How does a binder grip a surface that mixes charged groups, greasy side chains and exposed backbone? That was the problem posed by this site on a HicB-like antitoxin domain-containing protein from the Terrabacteria group. Its strands, loops and helices offered all three, and any polar group covered by a binder would need a partner to replace the water it lost.

The target sequence: MKNKYWVVYINEDDSDWVNVTFPDIPGLKSCGVGIDDARKMVKEALEYAISLDFNNCKSIKMSDKSKIIEEYPNGLIEVMEAGV

The starting binder, a nanobody: QVQLVESGGGLVQAGDSLRLSCAASGRTFIIFAYAWFRQAPGKEREFVAAIDTSDGSTYYADSVRGRFTISKDNAKNTVNLRMNSLKSEDTAIYYCAAGRSFYEMGVYKESQYNYWGQGTQVTVSS

Structure prediction before any mutation:
Amino acid sequence: MKNKYWVVYINEDDSDWVNVTFPDIPGLKSCGVGIDDARKMVKEALEYAISLDFNNCKSIKMSDKSKIIEEYPNGLIEVMEAGV
Amino acid sequence: QVQLVESGGGLVQAGDSLRLSCAASGRTFIIFAYAWFRQAPGKEREFVAAIDTSDGSTYYADSVRGRFTISKDNAKNTVNLRMNSLKSEDTAIYYCAAGRSFYEMGVYKESQYNYWGQGTQVTVSS
Repeated sequence: MKNKYWVVYINEDDSDWVNVTFPDIPGLKSCGVGIDDARKMVKEALEYAISLDFNNCKSIKMSDKSKIIEEYPNGLIEVMEAGV
Repeated sequence: QVQLVESGGGLVQAGDSLRLSCAASGRTFIIFAYAWFRQAPGKEREFVAAIDTSDGSTYYADSVRGRFTISKDNAKNTVNLRMNSLKSEDTAIYYCAAGRSFYEMGVYKESQYNYWGQGTQVTVSS
């Protein structure tokens, strides 16, 4: 079973460094060097979190997109599907 | 990308204190957590302690809680493990580890950590 999760990518300064936040999974963090690396790291991080905390992760109710936009006005917001 | 080198191991007596250091180099700004693991002869490698680089939170195995302290020196870019009241069961190879992703529920798992040092031997004699 696969579920969907908000992912926010934030490029710090003018570098290729990308911070990654998971608005609905507190305590999960990731990063990447450039967006393609960051997307790969996101997939791995979500699958790792699901493997450790399946019941919590499968029951996550996605926040309203408008609240994500308000909290992260400069972030790239994506939906990532992950799970079994 | 990130290299880790441990130092400070050695032979000590039970009850002594010892300080291990892990020098991190390379693209260390990508690291969200540092940890120490250890492996005693004939045993599987086990978690010892970890530190979250974003907020300084620390985590300890029950067997070392109250005796060991993990800390990070940002100026020297080192992660330290101060070990007090050492016991013979603390004898092991100690490994520094670092992770690009961090999930608090997985802090104790080797799979969370992407980079590993070569290890430093700690031997505690009675």

All structures and binding outcomes here were computed, and none was tested by experiment. Residues are numbered sequentially along each chain, without an antibody scheme. A script chose the swaps, applying each pair to the best design so far, called the reference.

## Design 1: F29A+R100P

F29A+R100P gave a large predicted loss against the starting nanobody. In the binder, F29 of CDR1 had rested on target W17, while R100 of CDR3 had formed a salt bridge with target D37 and lain against M41. The variant could not be placed reliably. Losing a ring, losing a charge and constraining the backbone with proline could each have contributed.

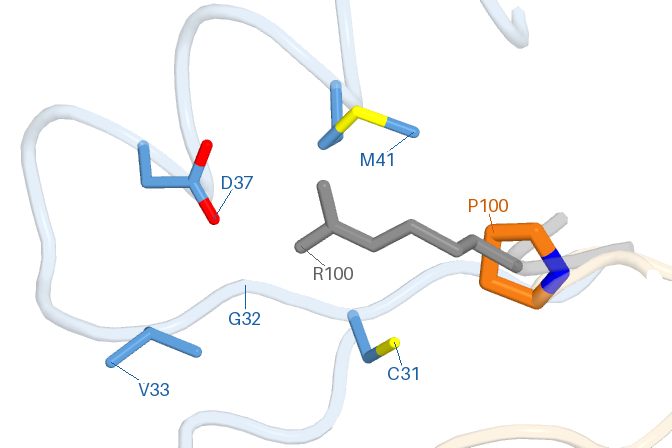
R100P laid onto the earlier pose near target D37 and M41, with the old side chain gray, the new one orange and target residues blue. These views use one predicted model apiece and draw its polar contacts as dashes; the description keeps to bonds found in a majority of the models.

## Design 2: I30V+Q112Y

With I30V+Q112Y, predicted binding was weaker. The binder's I30 had touched target W17, and its Q112 had touched target Y48. Valine shortens one side chain and tyrosine enlarges the other, but no dependable structure emerged to show which mattered.

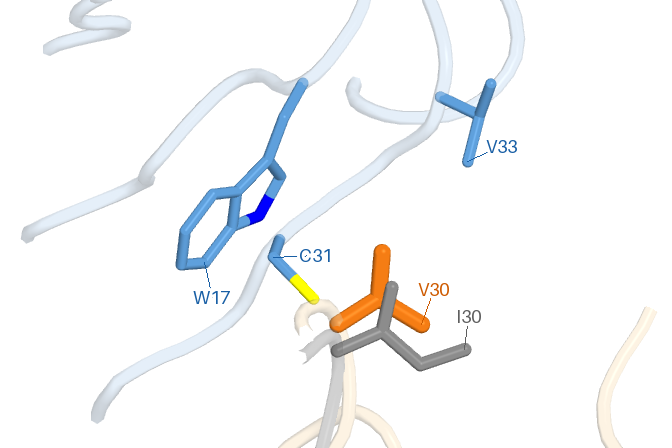
I30V beside target W17, C31 and V33.

## Design 3: Y103W+Q112G

Y103W+Q112G made a poorer predicted binder. In CDR3, Y103 had nestled between a target loop and helix, among I25, G27, L28, Y48 and A49, with a hydrogen bond to D53. Tryptophan occupied the same patch but bonded to the backbone of target P26 instead, and glycine nearly let go of target Y48. The binder's E104 and S111 also lost hydrogen bonds, suggesting a disturbance along the loop.

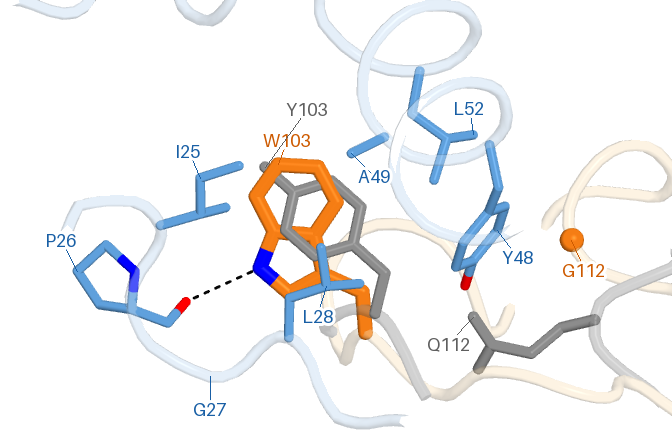
Y103W+Q112G with target P26, L28, Y48 and L52.

## Design 4: F29Q+S54D

Predicted affinity was lower for F29Q+S54D. Glutamine still lay against target W17, and in CDR2 aspartate turned serine's hydrogen bond with target K29 into a salt bridge. That lysine already paired with the binder's D52, so another acid may have added little, though the contacts gave no clear cause for the loss.

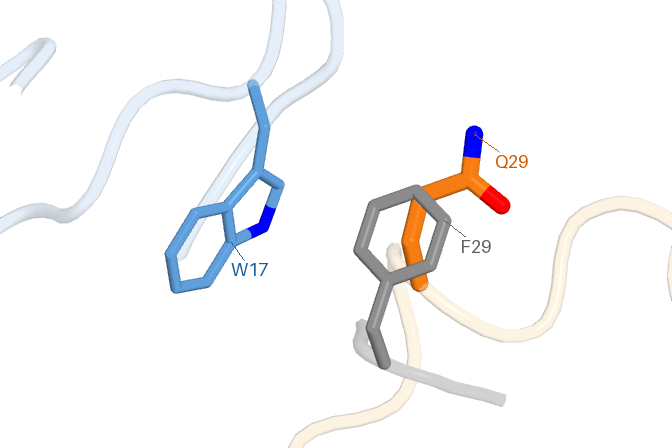
F29Q next to target W17.

## Design 5: F29R+Q112L

F29R+Q112L brought a predicted loss. Arginine kept the contact with target W17 and added a hydrogen bond to target S15, while leucine took glutamine's place against target Y48. Elsewhere, the binder's Y103 stopped packing against target D53. These modest changes did not readily explain the result.

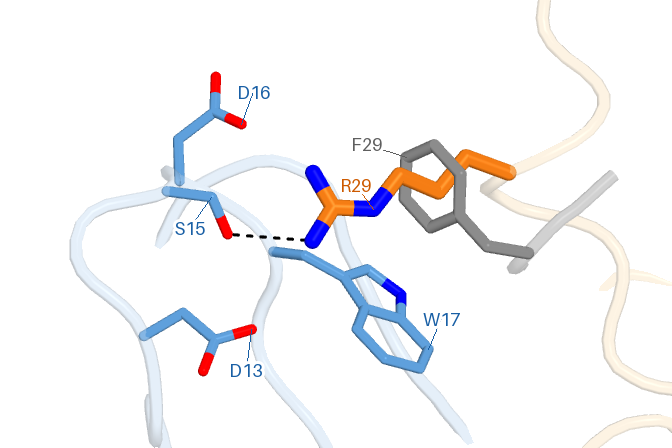
F29R among target D13, S15, D16 and W17.

## Design 6: R100K+E104D

R100K+E104D weakened predicted binding. Although both swaps preserved charge, lysine lost arginine's salt bridge to target D37 and only grazed M41. Aspartate kept the backbone hydrogen bond to target G27, but the binder's R27 and S101 lost packing contacts. Lysine may have lacked the reach and broad, flat tip of arginine, though its effect was not isolated.

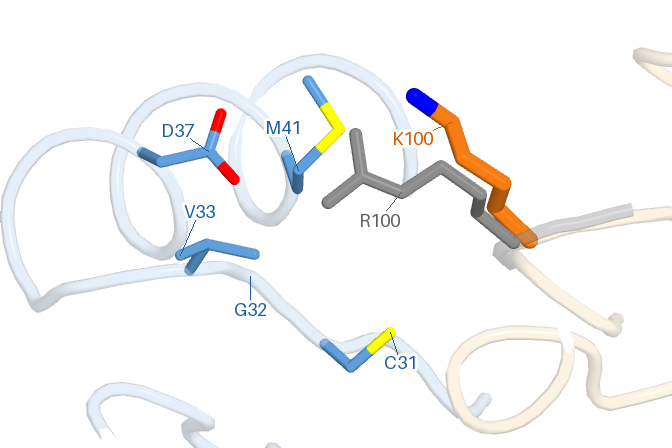
R100K near target C31, D37 and M41.

## Design 7: F32M+Q112L

F32M+Q112L produced a predicted gain and became the reference. Methionine covered target K29, S30 and C31 just as phenylalanine had, and leucine stayed on target Y48. The new contacts arose elsewhere: the binder's F29 gained a backbone hydrogen bond to target W17 and contact with V33, and its Y103 reached target L52.

A flexible methionine may have let CDR1 settle against the target's strands. Since Q112L had also appeared in a losing pair, it was tempting to credit F32M, but neither swap was tried alone.

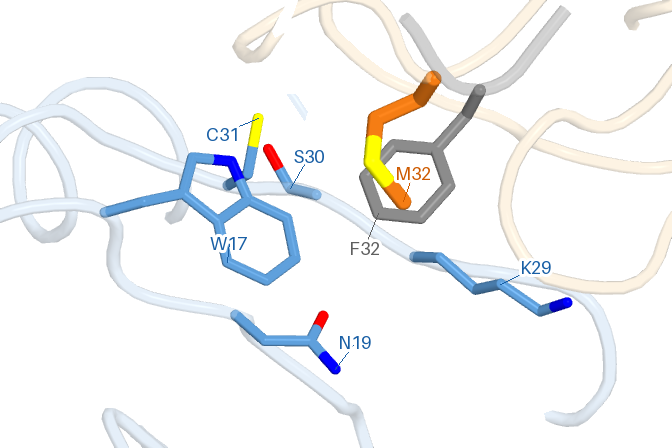
F32M against target K29, S30 and C31.

## Design 8: F102T+Y103F

Against the new reference, F102T+Y103F lowered predicted affinity. Threonine preserved the main-chain hydrogen bond to target K29, which needs no particular side chain. Phenylalanine, lacking tyrosine's hydroxyl, lost the bond to target D53 along with contacts to G27 and Y48, while keeping L28, A49 and L52. The hydroxyl may have helped position the ring.

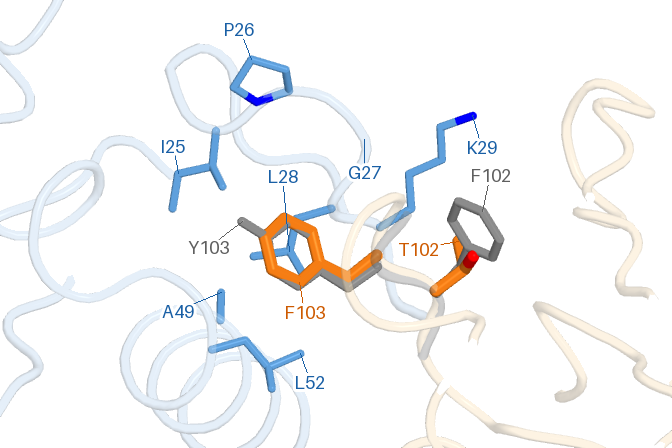
F102T+Y103F with target L28, K29, A49 and L52.

## Design 9: D55Y+G106M

D55Y+G106M was a far poorer predicted binder. In the reference, the binder's D55 had formed a salt bridge with target K29, and its G106 had sat at the edge of target Y48 and L52. No trustworthy pose was found. Removing the charge or adding bulk beside the helix could have been responsible.

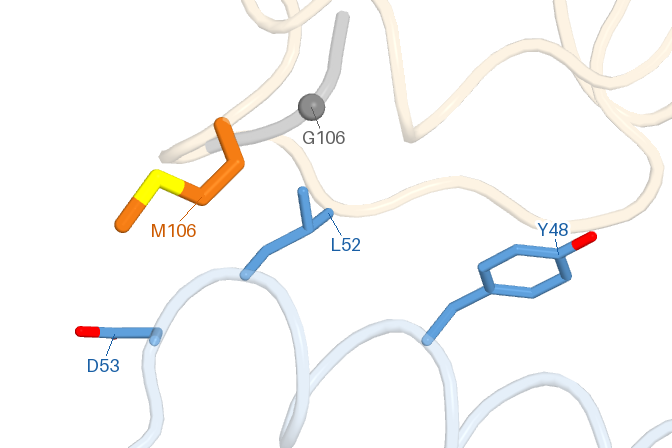
G106M beside target Y48, L52 and D53.

## Design 10: I30L+Y103W

For I30L+Y103W, the outcome was a predicted loss. Leucine made firmer contact with target V33 than isoleucine had, and tryptophan again exchanged the bond to target D53 for one to P26. The binder's R100 gained hydrogen bonds, but its D55 salt bridge and the backbone bonds of F29 and E104 disappeared. Both designs carrying W103 lost the link from E104 to target G27, hinting that the larger ring displaced its neighbor.

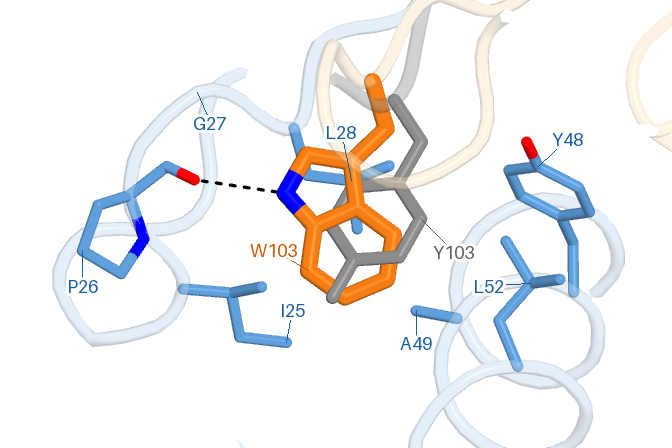
Y103W among target I25, P26, L28 and Y48.

## Design 11: F29R+S54Y

Predicted binding was stronger with F29R+S54Y, and both swaps were carried forward. Arginine gave up phenylalanine's packing on target W17 but kept the backbone bond to it and the contact with V33, adding a salt bridge to D16. Tyrosine left serine's partner, target K29, to bond with E12 and lie against W17.

F29R had been part of a loss in design 5. Here, perhaps, tyrosine covered the target's tryptophan while arginine served the nearby acid, although the binder also now carried M32.

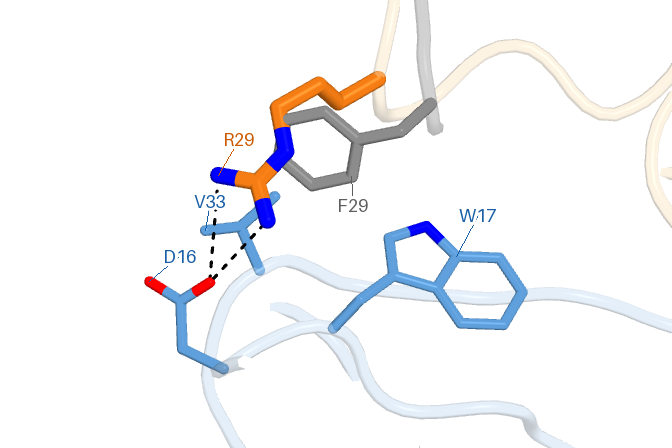
F29R with target D16, W17 and V33.

## Design 12: M32W+R100Q

M32W+R100Q sharply lowered predicted affinity. The binder's M32 had fitted against target K29, S30 and C31, and its R100 against target M41. The modelled complex was too uncertain to read. Tryptophan may have crowded the strand, while glutamine removed a positive charge beside an acidic helix.

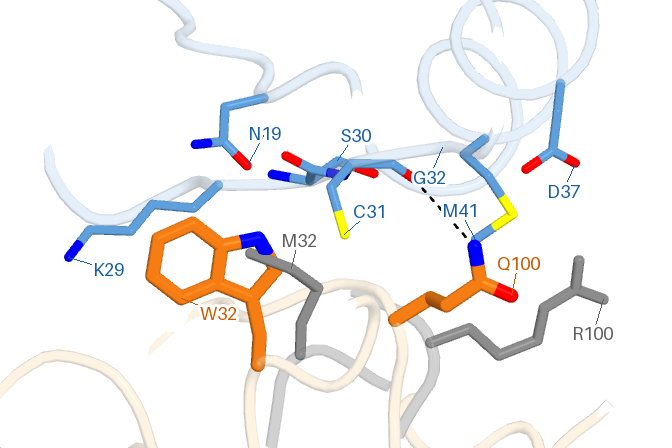
M32W+R100Q near target K29, C31, D37 and M41.

## Design 13: E104I+M105K

E104I+M105K made a better predicted binder and replaced the reference. Isoleucine retained the backbone hydrogen bond to target G27 and also packed against that residue. Lysine kept methionine's contact with target D53 and added a salt bridge, as its long carbon chain and charged tip allow. Together the swaps made CDR3 more positive, which plausibly suited this acid-rich site.

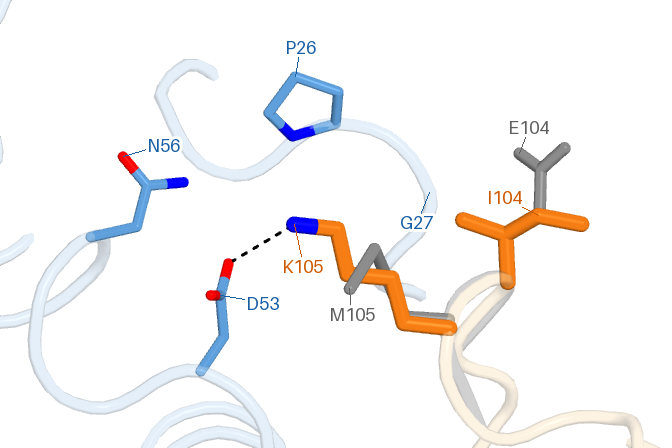
E104I+M105K beside target P26, G27, D53 and N56.

## Design 14: I30S+K109R

I30S+K109R left predicted binding essentially unchanged, so the reference stood. By now the binder's I30 only brushed the target, and serine did likewise. Arginine lay on target L52 as lysine had. Both positions seemed to tolerate these swaps, unless opposing effects cancelled.

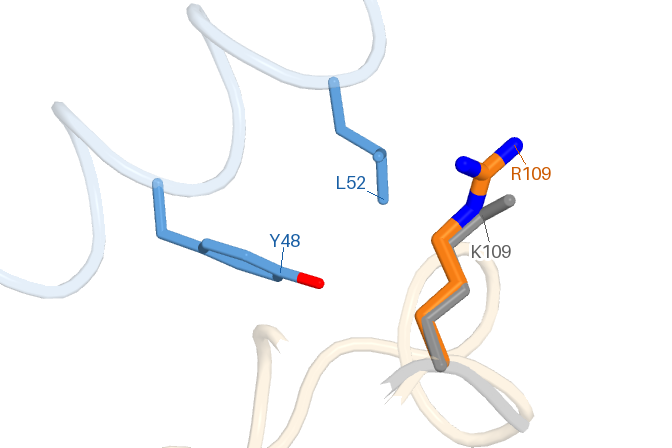
K109R near target Y48 and L52.

## Design 15: D55L+Y103D

A large predicted loss followed D55L+Y103D. Leucine removed an acid that had paired with target K29, and aspartate replaced the ring seated among target G27, L28, Y48, A49 and L52. No pose could be trusted, but placing a small, charged group in that largely nonpolar patch would be expected to be costly.

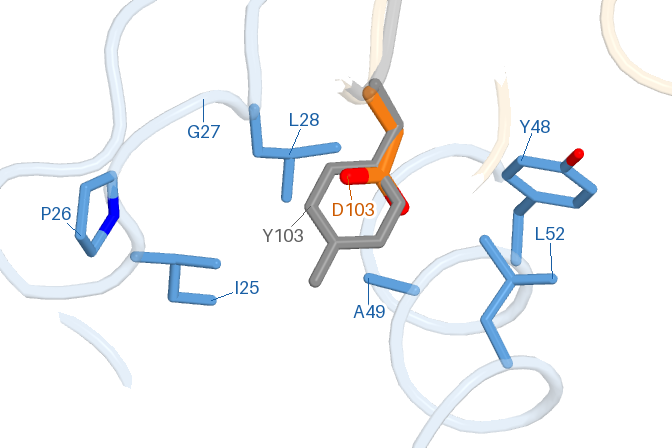
Y103D among target L28, Y48, A49 and L52.

## Design 16: R29P+Y54S

With R29P+Y54S, predicted affinity fell. Proline, which has neither a charge nor a backbone NH, lost the salt bridge to target D16 and the hydrogen bond to W17. Serine returned to target K29, abandoning tyrosine's contacts with E12, W17 and N19. The binder's I30 moved into contact with target W17 and C31, apparently without making up the difference.

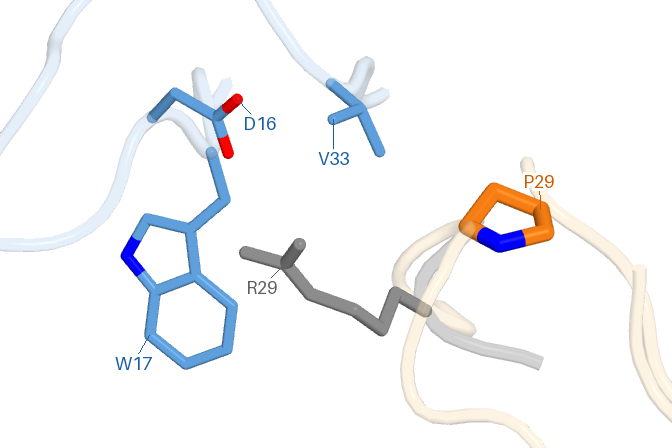
R29P beside target D16, W17 and V33.

## Design 17: Y54H+G106F

Y54H+G106F made predicted binding much weaker. Histidine stayed on target W17 but lost E12 and N19. Phenylalanine pressed against target L52 and D53, where glycine had made little contact, and the binder's Y103 shifted from target Y48 and L52 toward I25 and D53. The added bulk may have won its contacts at a neighbor's expense.

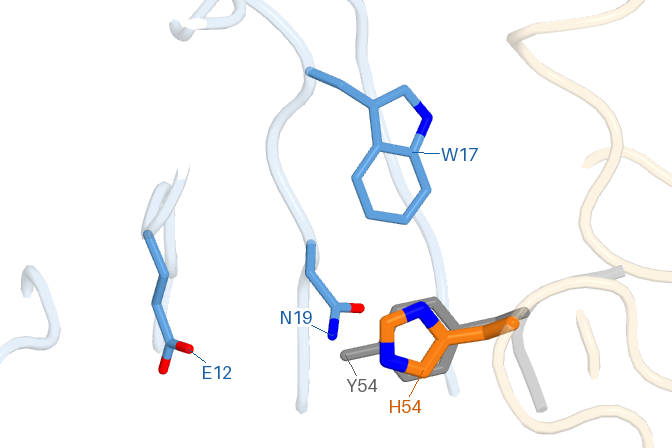
Y54H with target E12, W17 and N19.

## Design 18: R27K+G106M

R27K+G106M also gave a much poorer predicted binder. The binder's R27 had formed a salt bridge with target D37, whereas lysine found no lasting partner. Methionine reached target L52 and D53, and the binder's Y103 again left target Y48, consistent with crowding. Its R29 and Y54 also lost contacts with target W17.

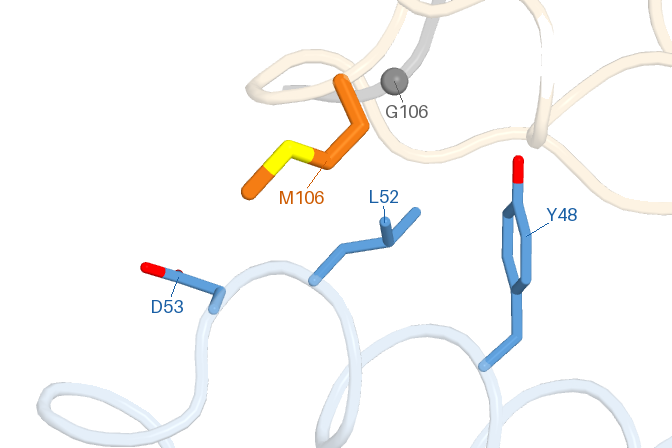
G106M against target Y48, L52 and D53.

## Design 19: F102R+G106S

Predicted affinity was far lower for F102R+G106S. The binder's F102 had both packed against target K29 and bonded to its backbone, while G106 had skimmed the target helix. With no reliable structure, the cause remained open. Arginine may have been repelled by that lysine, or even serine may have disrupted a loop shape that glycine allowed.

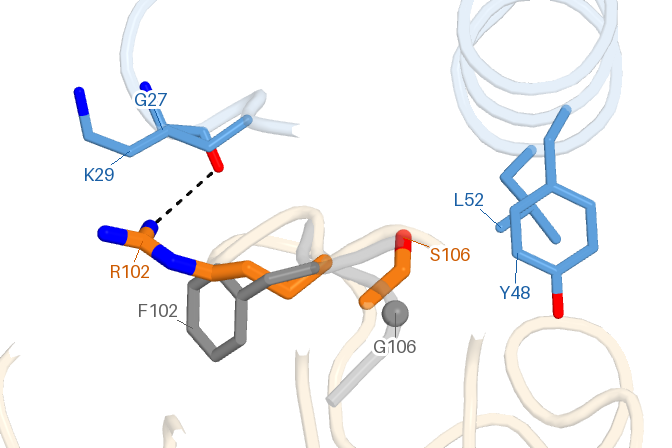
F102R+G106S near target G27, K29, Y48 and L52.

## What the predictions favored

The best overall was design 13, a far better predicted binder than the start. It carried F29R+F32M+S54Y+E104I+M105K+Q112L.

Its sequence: QVQLVESGGGLVQAGDSLRLSCAASGRTRIIMAYAWFRQAPGKEREFVAAIDTYDGSTYYADSVRGRFTISKDNAKNTVNLRMNSLKSEDTAIYYCAAGRSFYIKGVYKESLYNYWGQGTQVTVSS

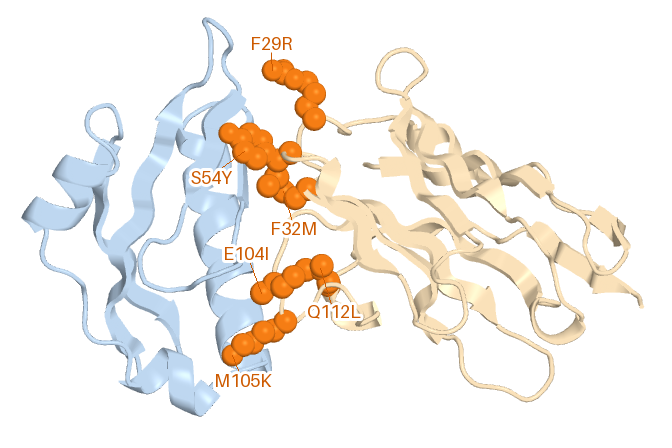
The whole final complex, with the target pale blue, the binder pale orange and side chains that differ from the start as orange spheres.

The predictions favored a CDR3 whose backbone, at positions 102 and 104, paired with target K29 and G27, with tyrosine at 103 filling the patch between loop and helix. The binder's K109, S111 and L112 extended this surface over target L52 and Y48. Against the strands, the preferred binder had a flexible methionine at 32 and a tyrosine at 54 that could both cover target W17 and bond to E12.

Around that core, the models favored complementary charges. The binder's R27, R29, R100 and K105 met target D37, D16, E44 and D53, respectively, while its D52 and D55 shared target K29.

Because swaps came in pairs, the cautions are inferences too. The predictions argued against replacing the binder's Y103, even with another aromatic, removing its acid at 55, or exchanging its arginines at 27 and 100, even for lysine. They also favored leaving glycine at 106: it made almost no contact, yet every design that replaced it suffered a large predicted loss.